# Designing a minibinder against YodB

The target is the bacterial HTH-type transcriptional regulator YodB.

Target sequence: MGGEGSKTAEPIATASRSPTAADRTATAADFGPSNAESGPASPTAAGARCEREPCCSLYHQAVELIGKRWTGAIILVLMPGPLRFCEIKRLVPQLSDRLLSERLKELEAEGIVERRELRDSPPRVEYTLTDKGRALEPVVRALKRWAHAWL

Starting binder: GPLSKDERLRLLRERYDRMQREHQELFRRARENGNATPEVEDRIFDEADRSFDEILREMHEALRQ

This is the structural model for those sequences.
């Protein structure tokens, strides 16, 4: 493997440093009692159907959140540190102002991104990942790794 | 001469795009040739991750200049 040519930069929509996804194993406990509620109506103790768990509501919520258009890219570009609105747009230029504003509001409401007002001249607003947002790093890196291998 | 912030970001974006295409092509060729062992794939991933992280850090530095 000769030297790697880093030749051009495009808006970085993805990061690829993957600690192994296995390091962050989601446990079966995360699929706990919520899923069990849909099963009791089964007429047979059909073990095969019971062994096939329905999609956990928490897992589904996470997938629907991360799978929104450009959400993963916003999280990835914030990993090295805070950015202002216009700086996020420069790193993900496919985002319109309106869509970026909507995504940031949603990520704030979910506690993934924190909006900070800097107290100086002139006043400035930055966005940064919270601890909850930073905990998504291995998840989005694993998704990027999977995409590079299979898409 | 010294590059403007916008020109630095443009060049960094071009670097990322090329690295991504080269990385995907390495995967594609390894699989076509039957050489896609886990060790080879992990090496390609690790190199791409390292390059991406470096490019992203340089973009952050350019934005702060």
């Amino acid at each position: 493997m000769g030297g790697e040519g880093s030749k051009t930069a495009e808006p970085i929509a993805t990061a690829s440093r993957s600690p192994t996804a296995a390091d962050r194993t989601a446990t079966a406990a995360d699929f706990g009692p919520s899923n069990a509620e849909s099963g009791p109506a089964s007429p047979t103790a059909a073990g095969a159907r019971c062994e096939r768990e329905p999609c956990c509501s928490l897992y589904h919520q996470a997938v629907e959140l991360i799978g929104k258009r450009w959400t993963g890219a916003i999280i990835l570009v914030l990993m090295p540190g805070p950015l202002r609105f216009c700086e996020i747009k420069r790193l993900v230029p496919q985002l319109s102002d309106r869509l970026l504003s909507e995504r940031l509001k949603e990520l704030e409401a979910e506690g993934i991104v924190e909006r900070r007002e800097l107290r100086d001249s002139p006043p400035r607003v930055e966005y940064t990942l919270t601890d909850k947002g930073r905990a998504l790093e291995p998840v989005v890196r694993a998704l990027k790794r999977w995409a590079h291998a299979w898409l | 001469g010294p590059l403007s912030k916008d020109e630095r970001l443009r060049l960094l974006r071009e670097r990322y795009d090329r690295m991504q295409r080269e990385h995907q092509e390495l995967f594609r060729r390894a699989r076509e040739n039957g050489n896609a062992t886990p060790e080879v794939e992990d090496r390609i991933f690790d190199e791409a991750d390292r390059s991406f992280d470096e490019i992203l850090r340089e973009m952050h530095e350019a934005l702060r200049q």

Every structure and binding effect described here is computed rather than measured.

## Around target R145 and H148

What does R18F+R31Y+F45M+D49N do? Binder R31 hydrogen-bonds to target A149's backbone, F45 rests against target R145 and A149, and R18 and D49 lack steady contacts.

Result: Computed binding drops sharply. The binder shifts, and N49 hydrogen-bonds to target R141 and K144, but Y31 only grazes the surface. Its lost hydrogen bond may contribute.

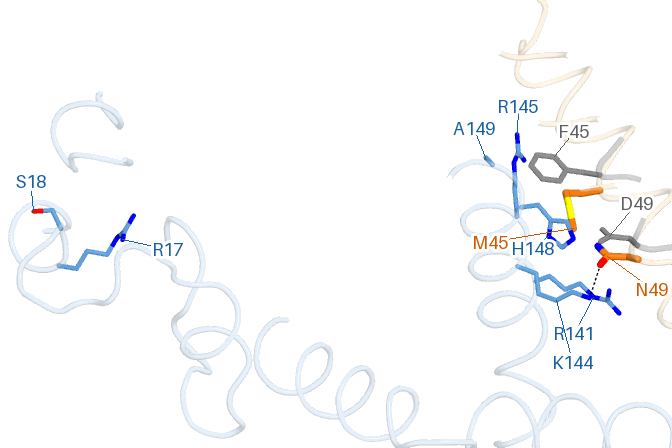
Binder D49N and F45M near target R141, K144 and R145, with old side chains gray, new ones orange and target residues blue. Each close-up shows one of several predicted models, with close polar atoms joined by dashes; only those that persist from model to model count as bonds in the text.

How about R18T+F45D? Of the two, only F45 touches the target, at R145 and A149.

Result: This is a poorer predicted binder. In a shifted pose, D45 meets target R145 without forming a salt bridge and loses A149, suggesting that charge does not compensate for the ring.

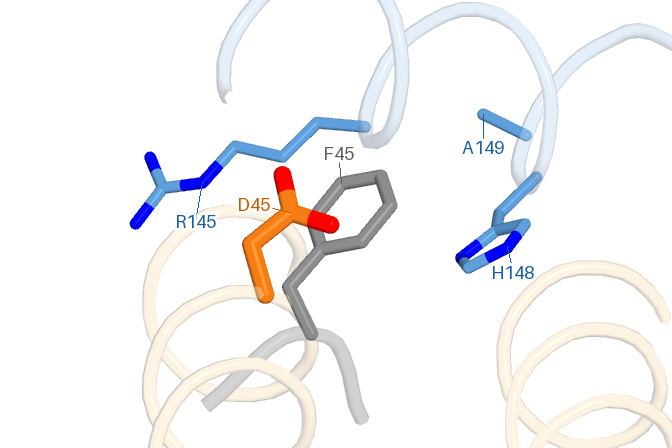
Binder F45D beside target R145 and A149.

Does F27M+A48S change anything? F27 lies against target H148 and A149, while A48 has no regular partner.

Result: Computed binding holds about level, and the parent stays. The binder moves, M27 loses steady contact, and S48 brushes target K144 and H148.

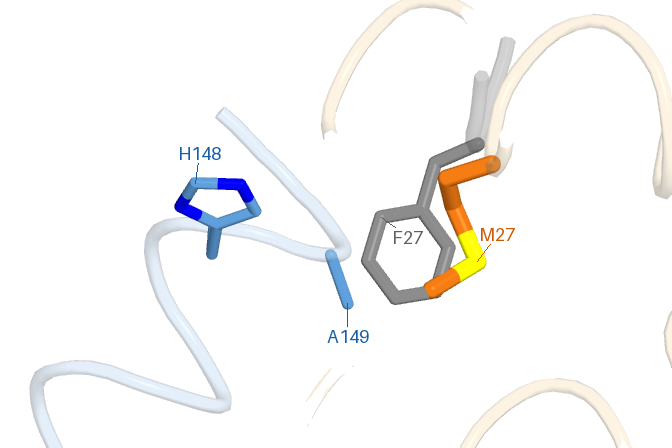
Binder F27M beside target H148 and A149.

What happens with Q20S+F45H? Q20 has no lasting target contact, and F45 sits on target R145 and A149.

Result: Computed binding goes up, making this the parent. S20 hydrogen-bonds to target H148 and H45 stays against R145. In the adjusted pose, binder D46 and D49 form salt bridges with R145, and D49 also with R141. Smaller, more polar side chains may permit this fit, though neither replacement is tested alone.

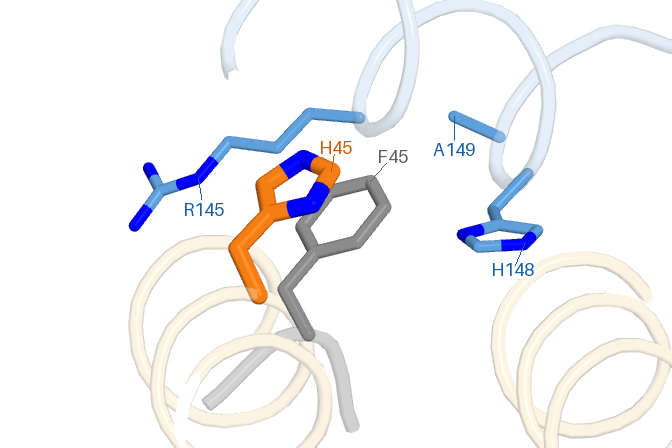
Binder F45H beside target R145, H148 and A149.

## Along both binder helices

Where does L9V+R13T+R31K+D49N lead? L9 leans on target R90, R13 and R31 hydrogen-bond to the backbones of R90 and A149, and D49 pairs with R141 and R145.

Result: Computed binding falls steeply. K31 keeps its hydrogen bond, but V9 makes only glancing contact and T13 nothing steady. Neutral N49 retains just a hydrogen bond to target R141, and binder D42 replaces D46 at R145. Lost packing and charge pairing probably both matter.

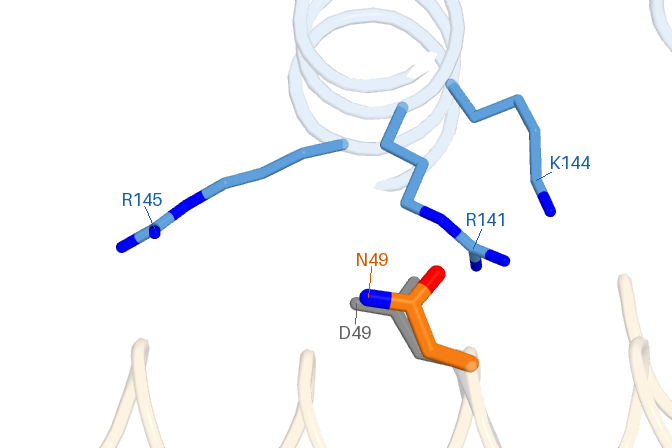
Binder D49N near target R141 and R145.

What about S20T+Q24T+R31N+H45N? S20 and Q24 contact target H148, R31 reaches A149 and W150, and H45 meets R145.

Result: The candidate is a much poorer predicted binder. T24 hydrogen-bonds to target H148's backbone and N45 still touches R145, but T20 lacks serine's hydrogen bond and N31 disengages. Those losses may outweigh the gain.

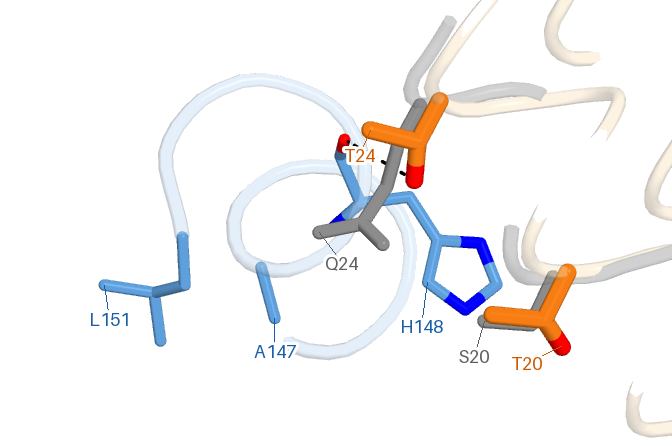
Binder Q24T and S20T around target H148.

How does F27K+H60M fare? F27 covers target H148 and A149. H60 hydrogen-bonds to target V77's backbone and nestles against P80, G81 and L83.

Result: Computed binding goes far down, with no reliable placement of the binder. Methionine cannot reproduce histidine's hydrogen bond, and lysine brings charge to a packing site, so either could be responsible.

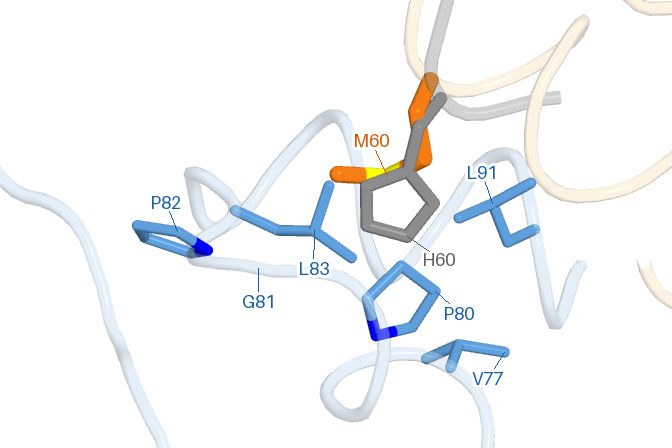
Binder H60M near target V77, P80, G81 and L83.

What follows from R13F+F52Q? R13 contacts target P93 and R90's backbone, while F52 rests on H148.

Result: Computed binding is essentially unchanged, so the parent remains. F13 settles on target L91 and Q52 hydrogen-bonds to K144, while binder L9 leaves R90. Gains and losses may cancel.

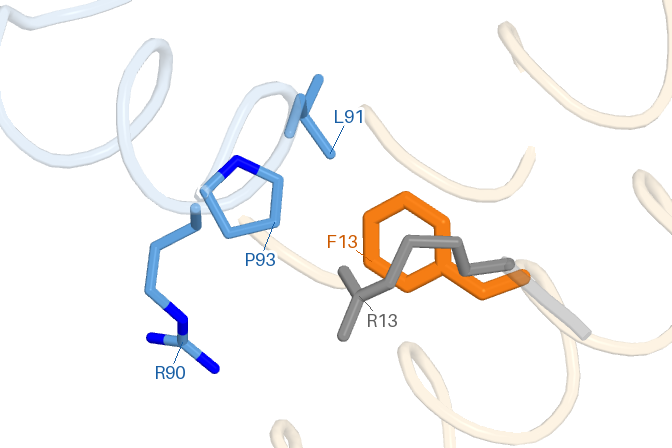
Binder R13F near target R90, L91 and P93.

What is the effect of D6T+Q24E+D53Q+L56Y? D6 and D53 form salt bridges with target R90 and R141, Q24 touches H148, and L56 fits against V77 and P80.

Result: This is a far poorer predicted binder, and its position is uncertain. Removing two charge pairs while crowding a nonpolar patch with tyrosine is a plausible cause.

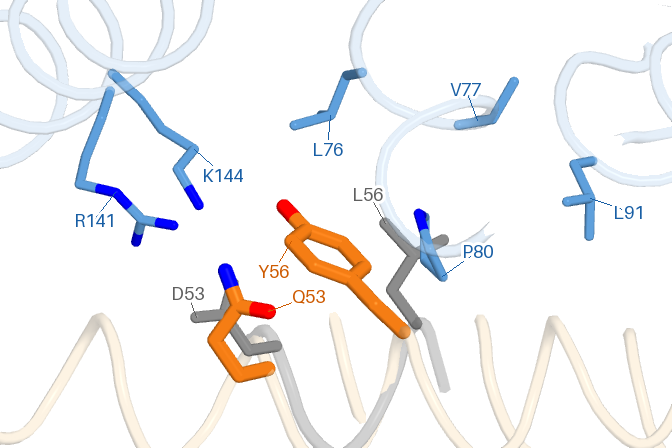
Binder L56Y and D53Q overlaid on the parent's pose, near target V77, P80 and R141.

And F27L+N35D? F27 contacts target H148 and A149, whereas N35 lies in the binder's loop without a steady partner.

Result: Computed binding plunges, and no dependable pose emerges. The contacts cannot explain why, or which replacement is responsible.

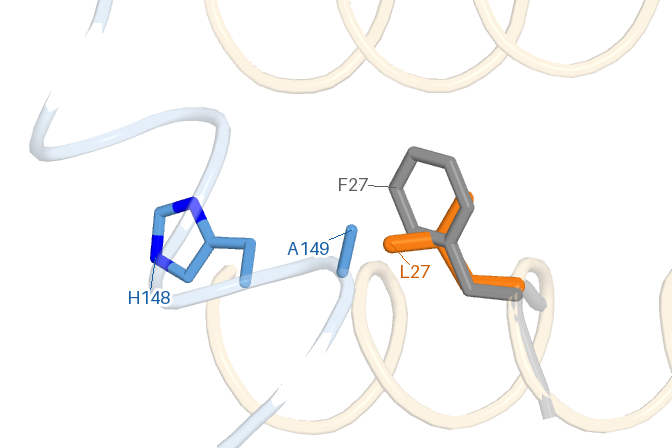
Binder F27L overlaid on the parent's pose, beside target H148 and A149.

How does the interface take F27H+D46N+L56M+H60Y? F27 touches target H148 and A149, D46 pairs with R145, L56 contacts V77 and P80, and H60 bonds to V77's backbone.

Result: Computed binding goes down. H27 preserves the packing, and Y60 moves its hydrogen bond to target P82's backbone. N46 trades a salt bridge for a hydrogen bond and M56 loses P80, which may explain the decline.

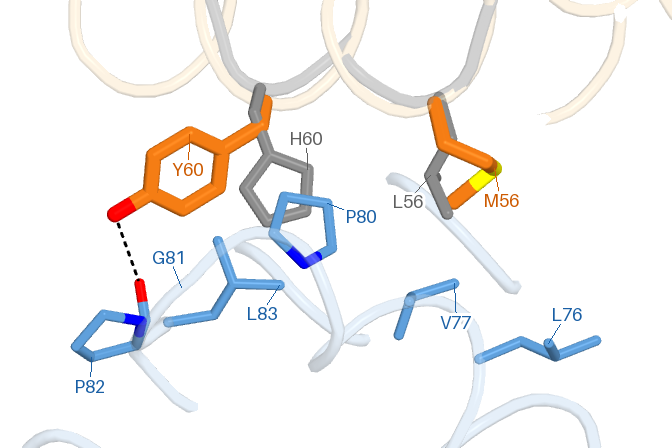
Binder H60Y and L56M near target V77, P80 and P82, with the parent overlaid on the new pose.

## The binder's first helix

What comes of R13H+Y16P+Q24R+R31F? R13 and R31 bond to the backbones of target R90 and A149, Y16 skims L76 and K144, and Q24 meets H148.

Result: Computed binding declines heavily. H13 keeps its hydrogen bond and R24 reaches target H148 and L151, but P16 and F31 have no steady contacts, and binder F27 leaves H148. Proline may also distort the helix.

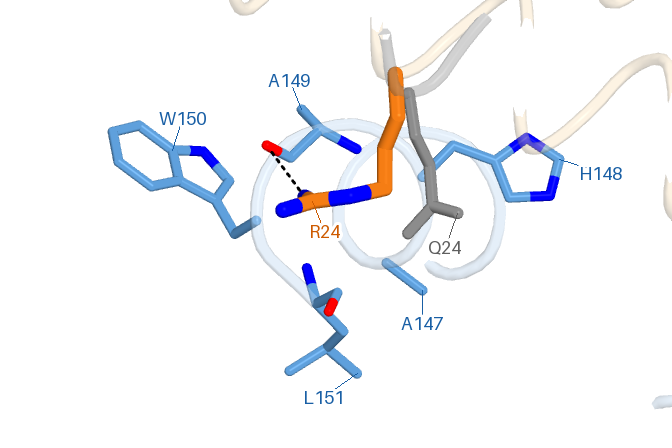
Binder Q24R near target H148 and L151.

What does D6W+Q24L bring? D6 forms a salt bridge with target R90, and Q24 lies against H148.

Result: It makes a much poorer predicted binder. W6 rests on target R90, binder L9 loses that contact, and L24 moves to target A149 and L151. The added nonpolar surface apparently cannot replace the original interactions.

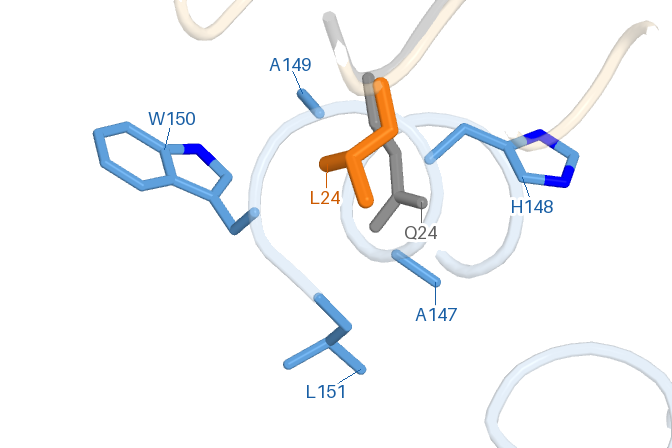
Binder Q24L near target H148, A149 and L151.

## Around target V77 and R90

What happens under L9K+L56T? The leucines contact target R90 and the V77/P80 patch, respectively.

Result: Computed binding suffers a large drop, leaving the pose unresolved. Lysine could repel target R90, while threonine offers less nonpolar surface.

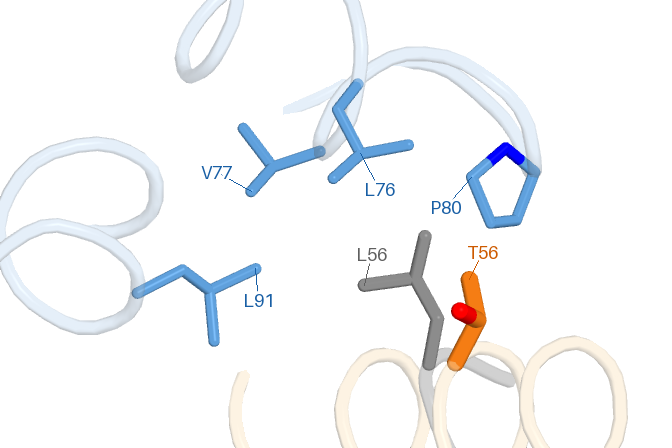
Binder L56T overlaid on the parent's pose, near target V77 and P80.

How does F27M+L56D compare? F27 sits on target H148 and A149, and L56 on V77 and P80.

Result: This is a far poorer predicted binder, without a trustworthy pose. F27M was tolerated in a candidate from the earlier parent, so suspicion falls on placing aspartate against nonpolar residues.

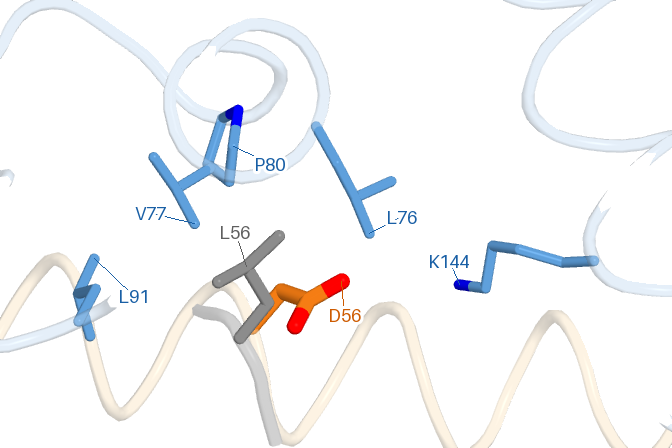
Binder L56D near target V77 and P80.

What about R8Q+R13F+F27L+E58Q? R13 contacts target R90 and P93, F27 touches H148 and A149, and R8 and E58 lack steady partners.

Result: Computed binding rises, and the candidate becomes the parent. F13 packs against target L91, L27 keeps H148 and A149, and binder H23 joins in at H148. Neither glutamine engages the target. Nonpolar packing may help, but R13F and F27L each appeared earlier without a gain, so credit belongs to the combination.

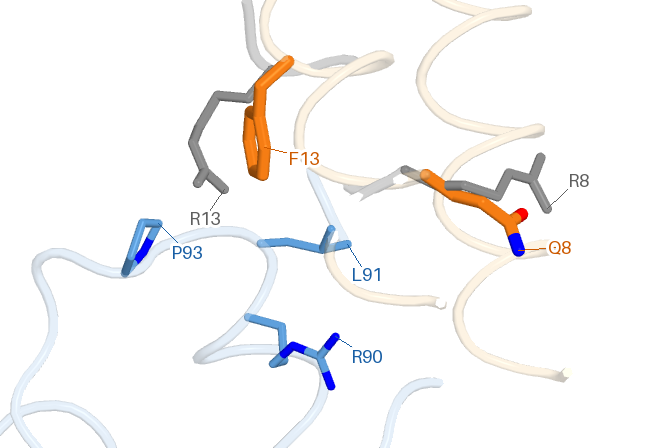
Binder R13F and R8Q, shown with target R90, L91 and P93.

## What YodB wants from a binder

The best design carries R8Q+R13F+Q20S+F27L+F45H+E58Q. It has a confidently modelled interface and is a far better predicted binder than the start.

Final binder: GPLSKDEQLRLLFERYDRMSREHQELLRRARENGNATPEVEDRIHDEADRSFDEILRQMHEALRQ

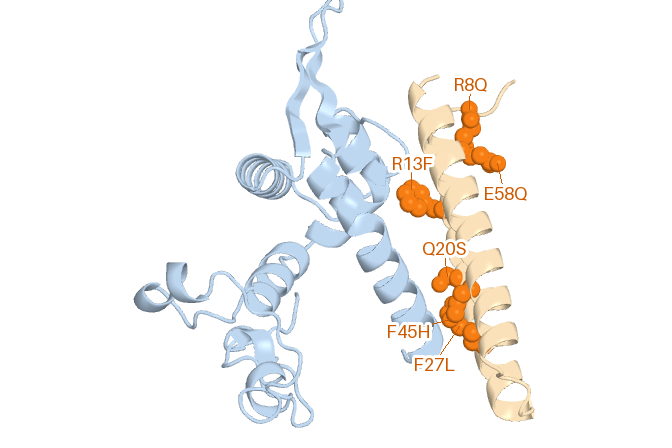
The final complex, with the target pale blue, the binder pale orange and side chains changed from the start as orange spheres.

The predictions favor acidic binder residues facing the target's arginines: D6 at R90, D46 and D49 at R145, and D49 and D53 at R141. They also favor nonpolar packing, with L9 on target R90, L56 on V77 and P80, and F13, M59 and L63 on L91.

Binder H60 supplies a ring and a hydrogen bond to target V77's backbone, while H45 lies against R145. Target H148 takes a hydrogen bond from small, polar S20, with binder H23, Q24, L27 and F52 packed around it.

The predictions argue against neutralizing those aspartates, putting charge at binder positions 9 or 56, or introducing a mid-helix proline. Every candidate replacing R31 also fares poorly, although it has no steady contact in the final model. Because all replacements come in groups, these single-position preferences remain inferences.